The surface that the binder covers is built mostly from helices, with a few loop residues at its edges. Its middle is greasy, lined with leucines, an isoleucine and a phenylalanine, and around that middle sit charged side chains, both acidic and basic. The target is the ribonuclease VapC from a Chloroflexota bacterium, a protein of the family that serves as the toxin in bacterial toxin-antitoxin pairs. Every structure and every binding effect described here was computed; none was measured.

Target sequence: MPVFLDTNIILRHLLRDDEEKAYRCKDFLSQLEQAKIKARTSDIVIHEVVFVLERTYRQPKAEIRDLLLPIILFPGLILPGKRQYARAFDLYVGKNISFADASNAALMERLNITEVVSYDLHFDRIEGLKRIEP

Starting binder: MSREERSAIMKERGLELLSNPEVALEFMRRYLKRLSERAGDREVRRAARRVVRRIERAQRSGDTSDETMRRLARAFRRAVRRQIRKLREAARRR

Predicted starting complex, target first:
Amino acid sequence: MPVFLDTNIILRHLLRDDEEKAYRCKDFLSQLEQAKIKARTSDIVIHEVVFVLERTYRQPKAEIRDLLLPIILFPGLILPGKRQYARAFDLYVGKNISFADASNAALMERLNITEVVSYDLHFDRIEGLKRIEP
Amino acid sequence: MSREERSAIMKERGLELLSNPEVALEFMRRYLKRLSERAGDREVRRAARRVVRRIERAQRSGDTSDETMRRLARAFRRAVRRQIRKLREAARRR
């Protein structure tokens, strides 16, 4: 049974707030990259990492994509549907929309859903989607 | 610490996780390409551009030997550290 990878393992390595813990997080993540170990994570963890980097640390969307997408795709990291994150990040960066909206848009594309009921005008920027108000 | 300095530090930390040469080369190329176009300091932009050309040459030739990857990683780190230094210098003038 794999362990669960929490948000702070990714953040401690990237932010280097505590050198000793950062080193241990690096080692764990490197083992996931090499498929020497497996760990499960969730979409909630990925979204929290994005939120912290974007909102707390004011990182540009393209820099967040470049940092996180490789980590999400580590062979040892178990996350159902993780391949869809490449498309989600493309929308996040290219359409300048929230990561939540980008993730949902990528899901709609995969499921061939072309209409979204929403008051959020950001969906109007996504080609192939039709926004409908209730 | 500025968001640009934080970004530079995190890119070094991100590269440390990447052992696949194709993935590591593209990671380095993307960040340095941005620096070459957008960094405030002219010398940072020039240094980044030189390393981007070396990375692109390695990508085209398929040269991902350990020695090539170590040399490019060192070049990447030097460019990142130059950016950090210049950002810190600019911050002290404010």
């Amino acid at each position: 049974m794999p362990v669960f990878l929490d948000t702070n393992i990714i953040l401690r390595h990237l932010l280097r707030d505590d050198e000793e813990k950062a080193y241990r997080c690096k080692d764990f993540l490197s083992q996931l990259e090499q498929a020497k170990i497996k760990a499960r994570t969730s979409d909630i963890v990925i979204h929290e990492v994005v939120f912290v980097l974007e909102r707390t640390y004011r990182q540009p969307k393209a820099e967040i994509r470049d940092l996180l997408l490789p980590i999400i795709l580590f062979p040892g990291l178990i996350l159902p549907g993780k391949r869809q994150y490449a498309r989600a990040f493309d929308l996040y960066v290219g359409k300048n929309i929230s990561f939540a909206d980008a993730s949902n848009a990528a899901l709609m594309e995969r499921l061939n859903i072309t209409e979204v009921v929403s008051y959020d005008l950001h969906f109007d920027r996504i080609e192939g989607l039709k926004r409908i108000e209730p | 610490m500025s968001r640009e300095e934080r970004s530079a530090i995190m890119k070094e930390r991100g590269l440390e996780l990447l052992s696949n040469p194709e993935v590591a080369l593209e990671f380095m190329r993307r960040y340095l390409k941005r620096l070459s176009e957008r960094a405030g300091d002219r010398e940072v932009r020039r240094a980044a551009r030189r390393v981007v050309r070396r990375i692109e040459r390695a990508q085209r030739s398929g040269d991902t030997s350990d020695e090539t990857m170590r040399r490019l990683a060192r070049a990447f780190r030097r460019a990142v550290r130059r950016q950090i230094r210049k950002l810190r210098e600019a911050a002290r003038r404010r």

The starting binder laid its first helix along this patch. M10 and L17 covered the greasy parts, M10 against the target's L14, L53 and L67, and L17 against the target's L29, I71 and F74. Around them, K11 paired with the target's E63, and R30 and R34 on the second helix paired with the target's D66 and E63. The turn between the helices, at S19 and N20, hydrogen-bonded to the target's E33. This design was the first reference.

Trial 1 combined three substitutions: R to K at position 6, E to K at position 16 and R to P at position 30. R6 had packed on the target's Y57, E16 on its H13 and K26, and R30 had formed a salt bridge with its D66. The change was predicted to leave the binder's hold on the target much looser, and the reference stood. K6 still packed on Y57, but K16 kept only K26, and P30 hardly met D66. The lost salt bridge at position 30 probably hurt, as may have a lysine set against K26.

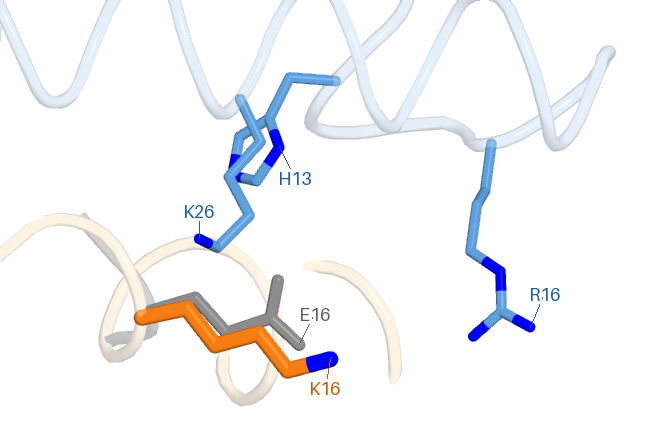
Close-up of E16K, with the old side chain in gray, the new one in orange and the target's H13, R16 and K26 in blue. Only one of the repeated predictions is pictured each time, with dashes for its possible hydrogen bonds; the text follows the consensus of the predictions, so the two can differ.

Trial 2 took R to E at position 3, E to L at position 16 and F to V at position 27. R3 had packed on the target's R58 and bonded through its backbone to Q59, E16 had sat on H13 and K26, and F27 had covered D66 and L67. Scored against the target, this variant showed a large predicted loss in affinity and was dropped. The model gave no dependable placement for it, so there were no new contacts to read. Valine's smaller side chain may have covered L67 less well, but the three effects can't be separated.

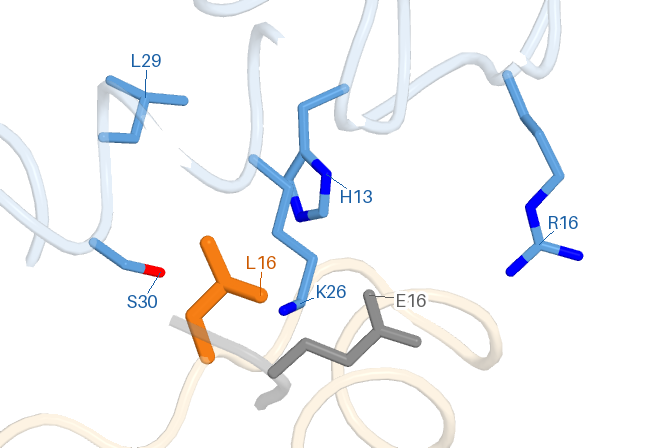
Close-up of E16L, laid onto the earlier design's pose, with the target's H13, R16, K26, L29 and S30.

Trial 3 made the substitutions E to Y at position 16, L to Q at position 17 and S to R at position 19. L17 had been buried among the target's H13, K26, L29, I71 and F74, while S19 had hydrogen-bonded to E33 through both backbone and side chain. On the matter of these three together, binding was predicted to suffer badly, and the reference did not change. Again the pose was too uncertain to interpret. A plausible contributor was the polar glutamine, a poor match for the greasy residues that leucine had touched.

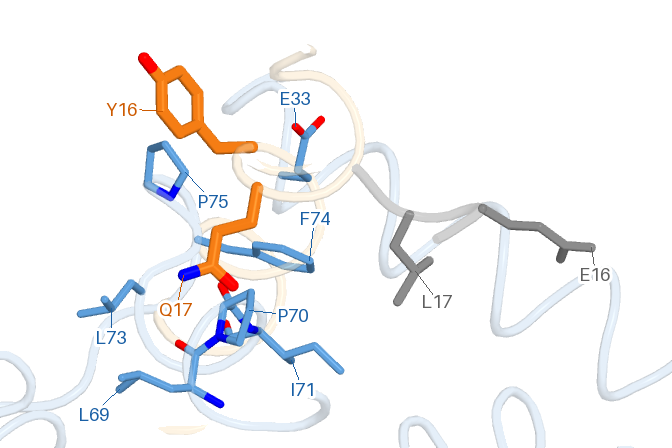
Close-up of L17Q and E16Y, laid onto the earlier design's pose, with the target's E33, L69, P70, I71, L73, F74 and P75.

Trial 4 paired R to M at position 13 with Y to H at position 31. R13 had packed on the target's H13, L14 and R16, its positive charge close to that of R16, and Y31 had packed on E63. The pair was predicted to weaken affinity for the target greatly, so it was not kept. Removing a charge from beside R16 might have been expected to help. With no reliable pose, the contacts offer no explanation.

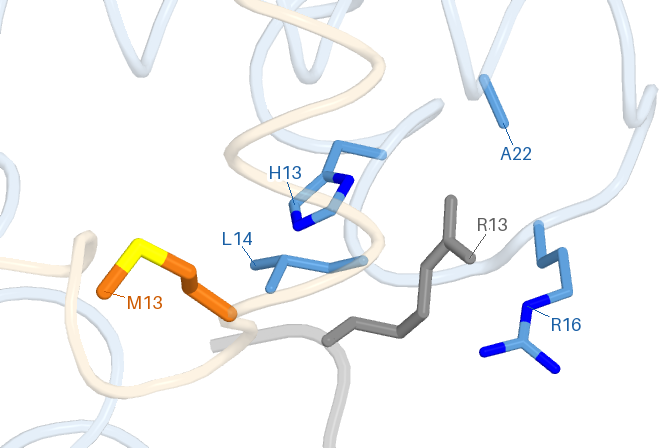
Close-up of R13M, laid onto the earlier design's pose, with the target's H13, L14, R16 and A22.

Trial 5 brought G to A at position 14 and L to F at position 18. G14 had only grazed the target's H13, L14 and L67, and L18, in the turn, had packed on F74. The binder's hold on the target was predicted to become tighter, and both substitutions were carried forward in a new reference. F18 reached P70 as well as F74, A14 touched what glycine had touched, and S7 gained a hydrogen bond to Q59, while E16 no longer packed on H13. The larger aromatic ring may have helped by covering more of the surface, though alanine's preference for helices could equally have contributed.

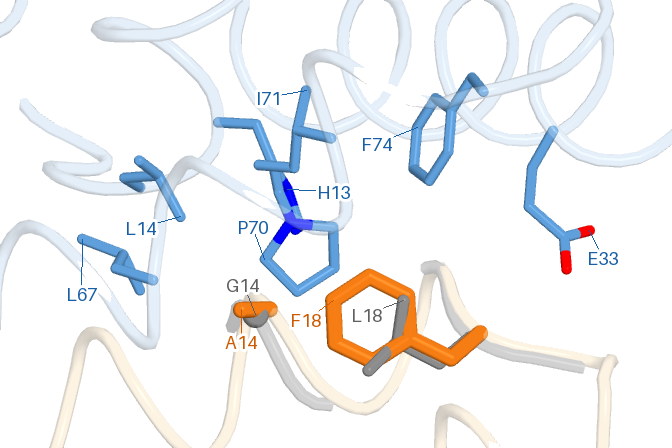
Close-up of L18F and G14A, with the target's H13, L14, E33, L67, P70, I71 and F74.

Trial 6 tested N to H at position 20 and R to E at position 30. N20 had held the target's E33 through its backbone, and R30 had its salt bridge with D66, with R65 nearby. The variant came out with a predicted loss in affinity, and the reference was retained. H20 kept the backbone bond and added one from its side chain, but E30 now faced D66 with the same charge, and R34 stopped packing on E63. The likely culprit was that repulsion at position 30.

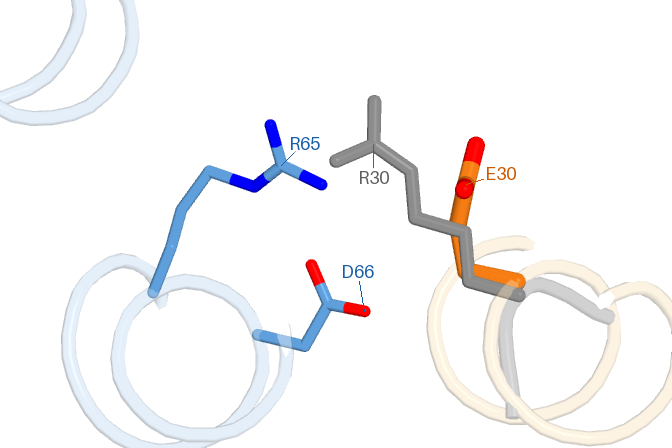
Close-up of R30E, with the target's R65 and D66.

Trial 7 joined M to L at position 10 with Y to E at position 31. M10 had packed on the target's L14, L53, Q59 and L67, and Y31 on E63. Binding was predicted to suffer, and neither substitution was kept. L10 held on to L14 and Q59 but lost L53 and L67, while E31 sat close to E63 and D66. Nearby, R3 and S7 lost their bonds to Q59 and K11 its bond to the backbone of E63, although S7 picked up E63 instead. Placing an acid beside two acids probably counted against the variant, as may the poorer packing of leucine.

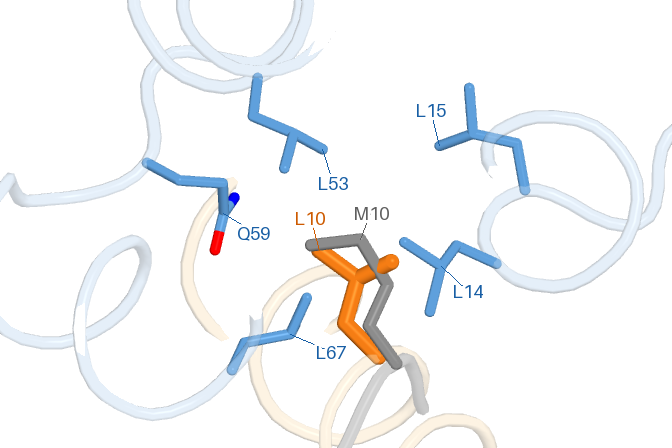
Close-up of M10L, with the target's L14, L15, L53, Q59 and L67.

Trial 8 put R to N at position 6, M to T at position 10 and F to N at position 18. The old residues had packed on the target's Y57, on its L14, L53, Q59 and L67, and on its P70 and F74, respectively. These substitutions were predicted to weaken affinity for the target severely, and the reference stayed. No trustworthy pose emerged. All three new side chains are smaller, and they probably gave up much of the packing, though no one of them can be singled out.

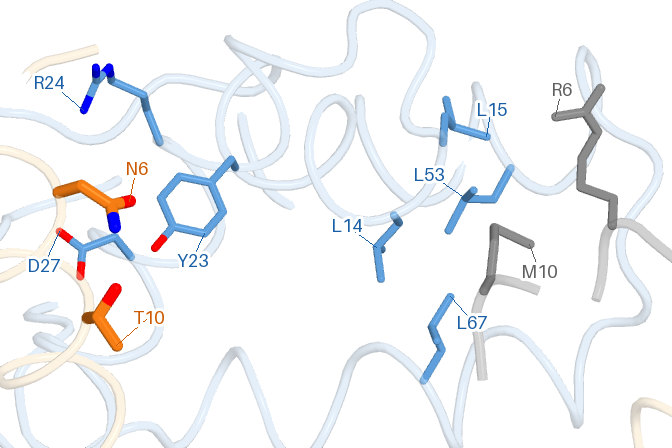
Close-up of M10T and R6N, laid onto the earlier design's pose, with the target's L14, L15, Y23, R24, D27, L53 and L67.

Trial 9 combined K to F at position 11, R to A at position 13 and R to A at position 92. K11 had a salt bridge with the target's E63 and also packed on L67; R13 packed on H13 and R16, close to the latter's like charge; R92 had no lasting contact with the target. The change was predicted to make the binder's hold tighter, and all three substitutions entered the new reference. F11 packed on E63, D66 and L67, and A13 kept its backbone bond to H13. R6 now bonded to the backbone of L15, and S7 switched from Q59 to E63. An aromatic ring against L67 may have more than repaid the lost salt bridge, but the trial does not separate that from the change at position 13.

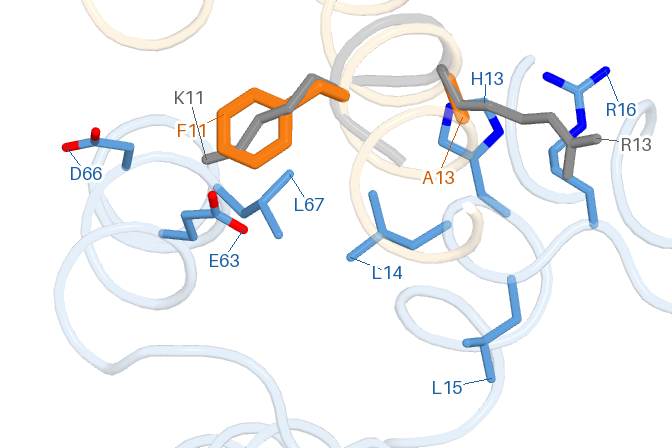
Close-up of R13A and K11F, with the target's H13, L14, L15, R16, E63, D66 and L67.

Trial 10 returned position 13 from A to R and changed F to E at position 27. A13 had rested on the target's H13 and R16, and F27 on D66 and L67. Scored against the target, the variant showed a large predicted loss in affinity and was set aside. R13 gained a bond to the backbone of H13 but again crowded R16, while E27 lost L67 and sat near D66. Each substitution thus placed a charge beside its like, which probably explains at least part of the loss.

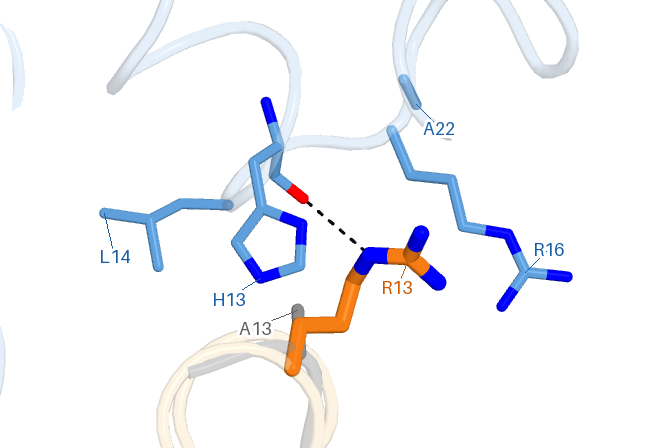
Close-up of A13R, with the target's H13, L14, R16 and A22.

Trial 11 changed I to L at position 9, A to H at position 13 and F to Y at position 76. I9 had packed on the target's R16, A13 on H13 and R16, and F76 had no steady contact with the target. Binding was predicted to be essentially unaffected, so the reference remained as it was. L9 lost R16, whereas H13 of the binder bonded to the backbone of the target's L14 and still packed on R16. Small gains and losses may simply have cancelled.

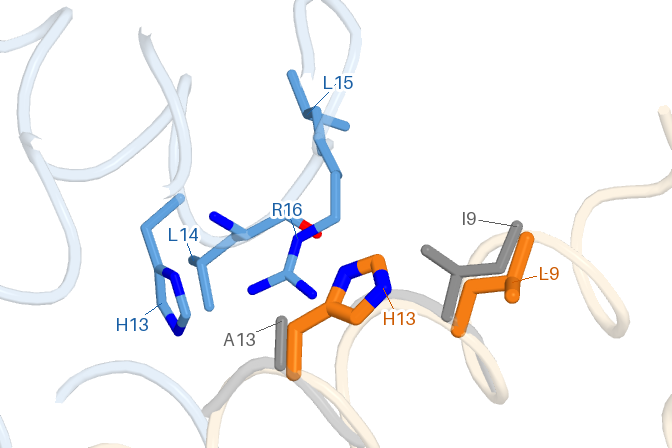
Close-up of A13H and I9L, with the target's H13, L14, L15 and R16.

Trial 12 made the substitutions R to F at position 6, A to E at position 13 and R to E at position 30. In the reference, R6 had a salt bridge with the target's D17, a bond to the backbone of L15 and packing on Y57; A13 touched H13 and R16; R30 paired with D66. The set was predicted to weaken affinity for the target greatly and was not adopted. F6 still packed on L15 and Y57, and E13 found salt bridges with R16 and K26, but E30 faced D66. Losing the pairings with D17 and D66 probably outweighed the new ones.

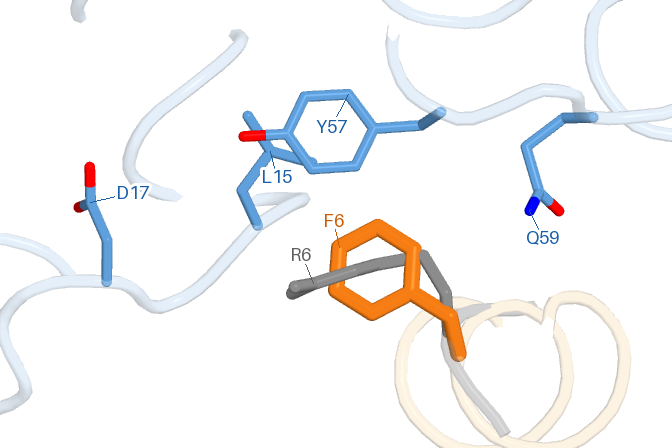
Close-up of R6F, with the target's L15, D17, Y57 and Q59.

Trial 13 took R to I at position 6, L to E at position 17 and F to Y at position 27. These replaced the arginine beside the target's D17, the leucine among H13, K26, L29, I71 and F74, and the phenylalanine on D66 and L67. The binder's hold was predicted to become far looser, and the reference was unchanged. The pose could not be trusted in detail. A charged glutamate amid greasy residues is one likely reason, though the other two substitutions may have added to it.

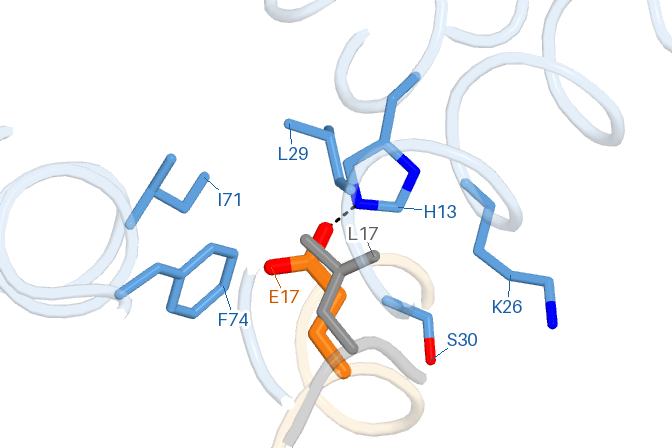
Close-up of L17E, with the target's H13, K26, L29, S30, I71 and F74.

Trial 14 tried A to D at position 14, E to R at position 16 and F to L at position 18. A14 had lightly touched the target's H13, L14 and L67, E16 had a salt bridge with R16 and packed on K26, and F18 covered P70 and F74. This variant, too, had a large predicted loss in affinity and went no further. No dependable contacts could be read from it. An arginine at position 16 would put positive charge near the target's R16 and K26, which may have contributed.

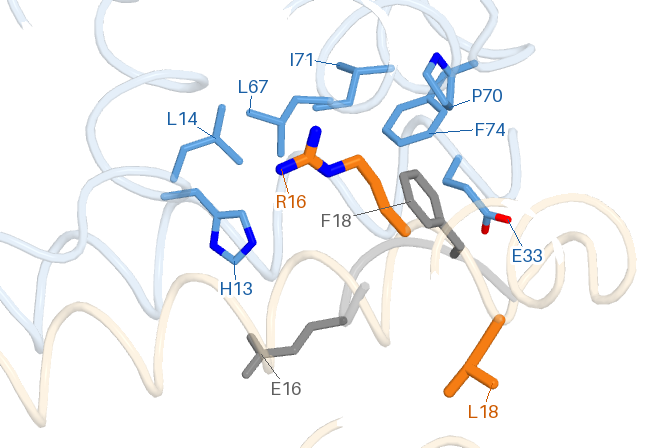
Close-up of F18L and E16R, laid onto the earlier design's pose, with the target's H13, L14, E33, L67, P70, I71 and F74.

Trial 15 again set F to L at position 18, this time with R to H at position 38. F18 packed on the target's P70 and F74, and R38 had no steady contact. Binding was predicted to be about the same, and the reference was kept. L18 still packed on F74 but no longer on P70. Leucine is also greasy, which may be why it served nearly as well; the gain in trial 5 therefore may not have depended on the phenylalanine.

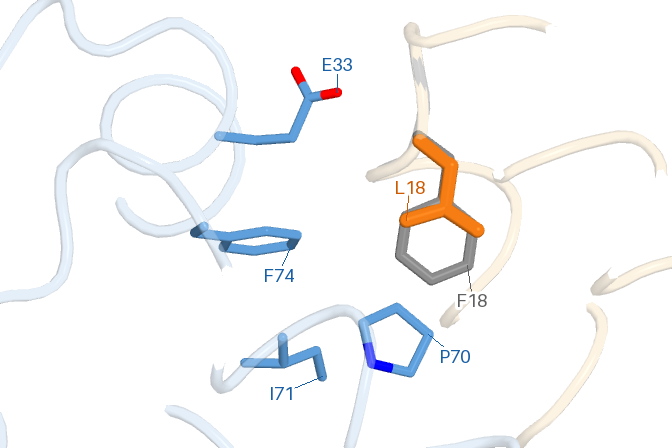
Close-up of F18L, with the target's E33, P70, I71 and F74.

Trial 16 paired E to T at position 16 with L to E at position 17. E16 had its salt bridge with the target's R16, and L17 its packing on H13, K26, L29, I71 and F74. The pair was predicted to weaken affinity for the target greatly, and neither was carried forward. T16 made only slight contact, and E17 bonded to H13 but lost L29 and K26. A13 also let go of H13, and F18 of F74. Swapping a greasy side chain for a charged one at position 17 again looks like a probable cause, alongside the lost salt bridge.

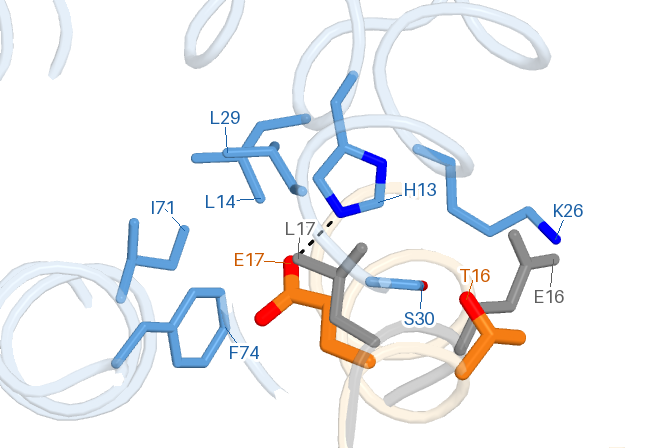
Close-up of L17E and E16T, with the target's H13, L14, K26, L29, S30, I71 and F74.

Trial 17 put L to A at position 17, R to Y at position 30 and R to L at position 34. L17 filled its usual greasy site, R30 paired with the target's D66, and R34 with both E63 and D66. The change was predicted to loosen the binder's hold considerably, so the reference stood. A17 only brushed its neighbors, Y30 hydrogen-bonded to D66, and L34 packed on E63. R3 gained a salt bridge with E63 but lost its backbone bond to Q59. Alanine was probably too small for the site, and two positive charges facing acids were gone as well.

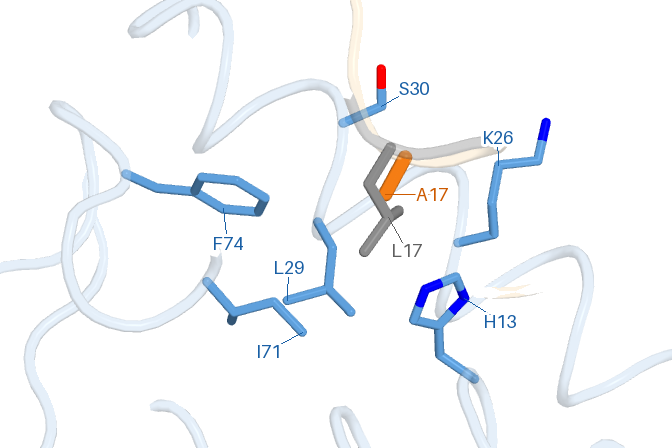
Close-up of L17A, with the target's H13, K26, L29, S30, I71 and F74.

Trial 18 combined R to F at position 6, F to E at position 11 and V to I at position 23. R6 had held the target's D17 and L15, F11 had packed on E63, D66 and L67, and V23 had merely grazed P70. The variant carried a large predicted loss in affinity and was rejected. F6 packed only on Y57, E11 sat near the like charge of E63, and I23 touched no more than valine had. The acid beside E63 and the missing partner for D17 were both probable contributors.

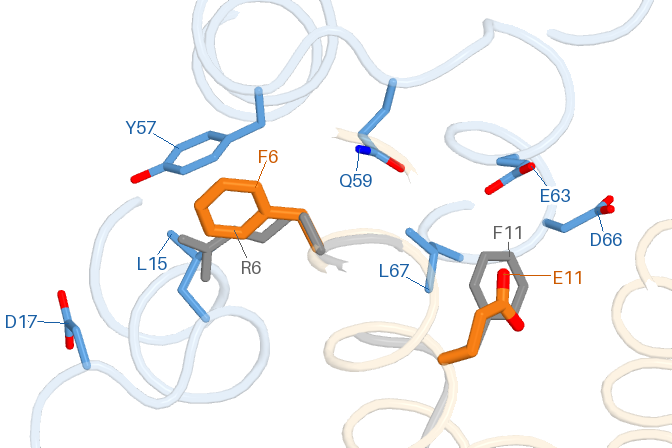
Close-up of R6F and F11E, with the target's L15, D17, Y57, Q59, E63, D66 and L67.

The best design overall was therefore the reference set in trial 9, which carried G14A, L18F, K11F, R13A and R92A. It was predicted to bind far better than the starting binder, though whether it binds at all is unknown.

Final binder: MSREERSAIMFEAALELFSNPEVALEFMRRYLKRLSERAGDREVRRAARRVVRRIERAQRSGDTSDETMRRLARAFRRAVRRQIRKLREAAARR

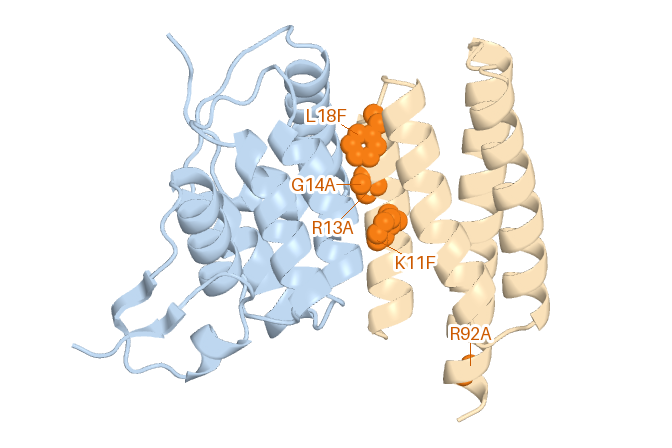
The whole final complex, with the target in pale blue, the binder in pale orange and the side chains that differ from the start as orange spheres.

What this target wants, as far as the predictions go, is a greasy ridge on the first helix flanked by well-placed charges. They favor leucine at position 17, against the target's L29, I71 and F74; glutamine, glutamate and alanine there all appeared in variants that fared much worse. They favor methionine at position 10, where leucine and threonine came with losses, and phenylalanine at position 11, over L67, where glutamate did not suit. Position 27 also seems to want phenylalanine, and position 18 a greasy side chain, with leucine nearly as good.

Charge should answer charge. Arginines at positions 30 and 34 face the target's E63 and D66, and the arginine at position 6 meets D17; every replacement tried at these positions came with a predicted loss. Glutamate at position 16 suits the target's R16 and K26. Position 13 seems best kept small, although histidine was tolerated, and the turn at positions 19 and 20 is worth preserving for its bonds to E33.

The things to avoid are acids beside E63 and D66, extra positive charge near R16 and K26, and polar or undersized side chains in the greasy middle. Most substitutions were tried in company, so these remain leanings for single positions rather than proofs.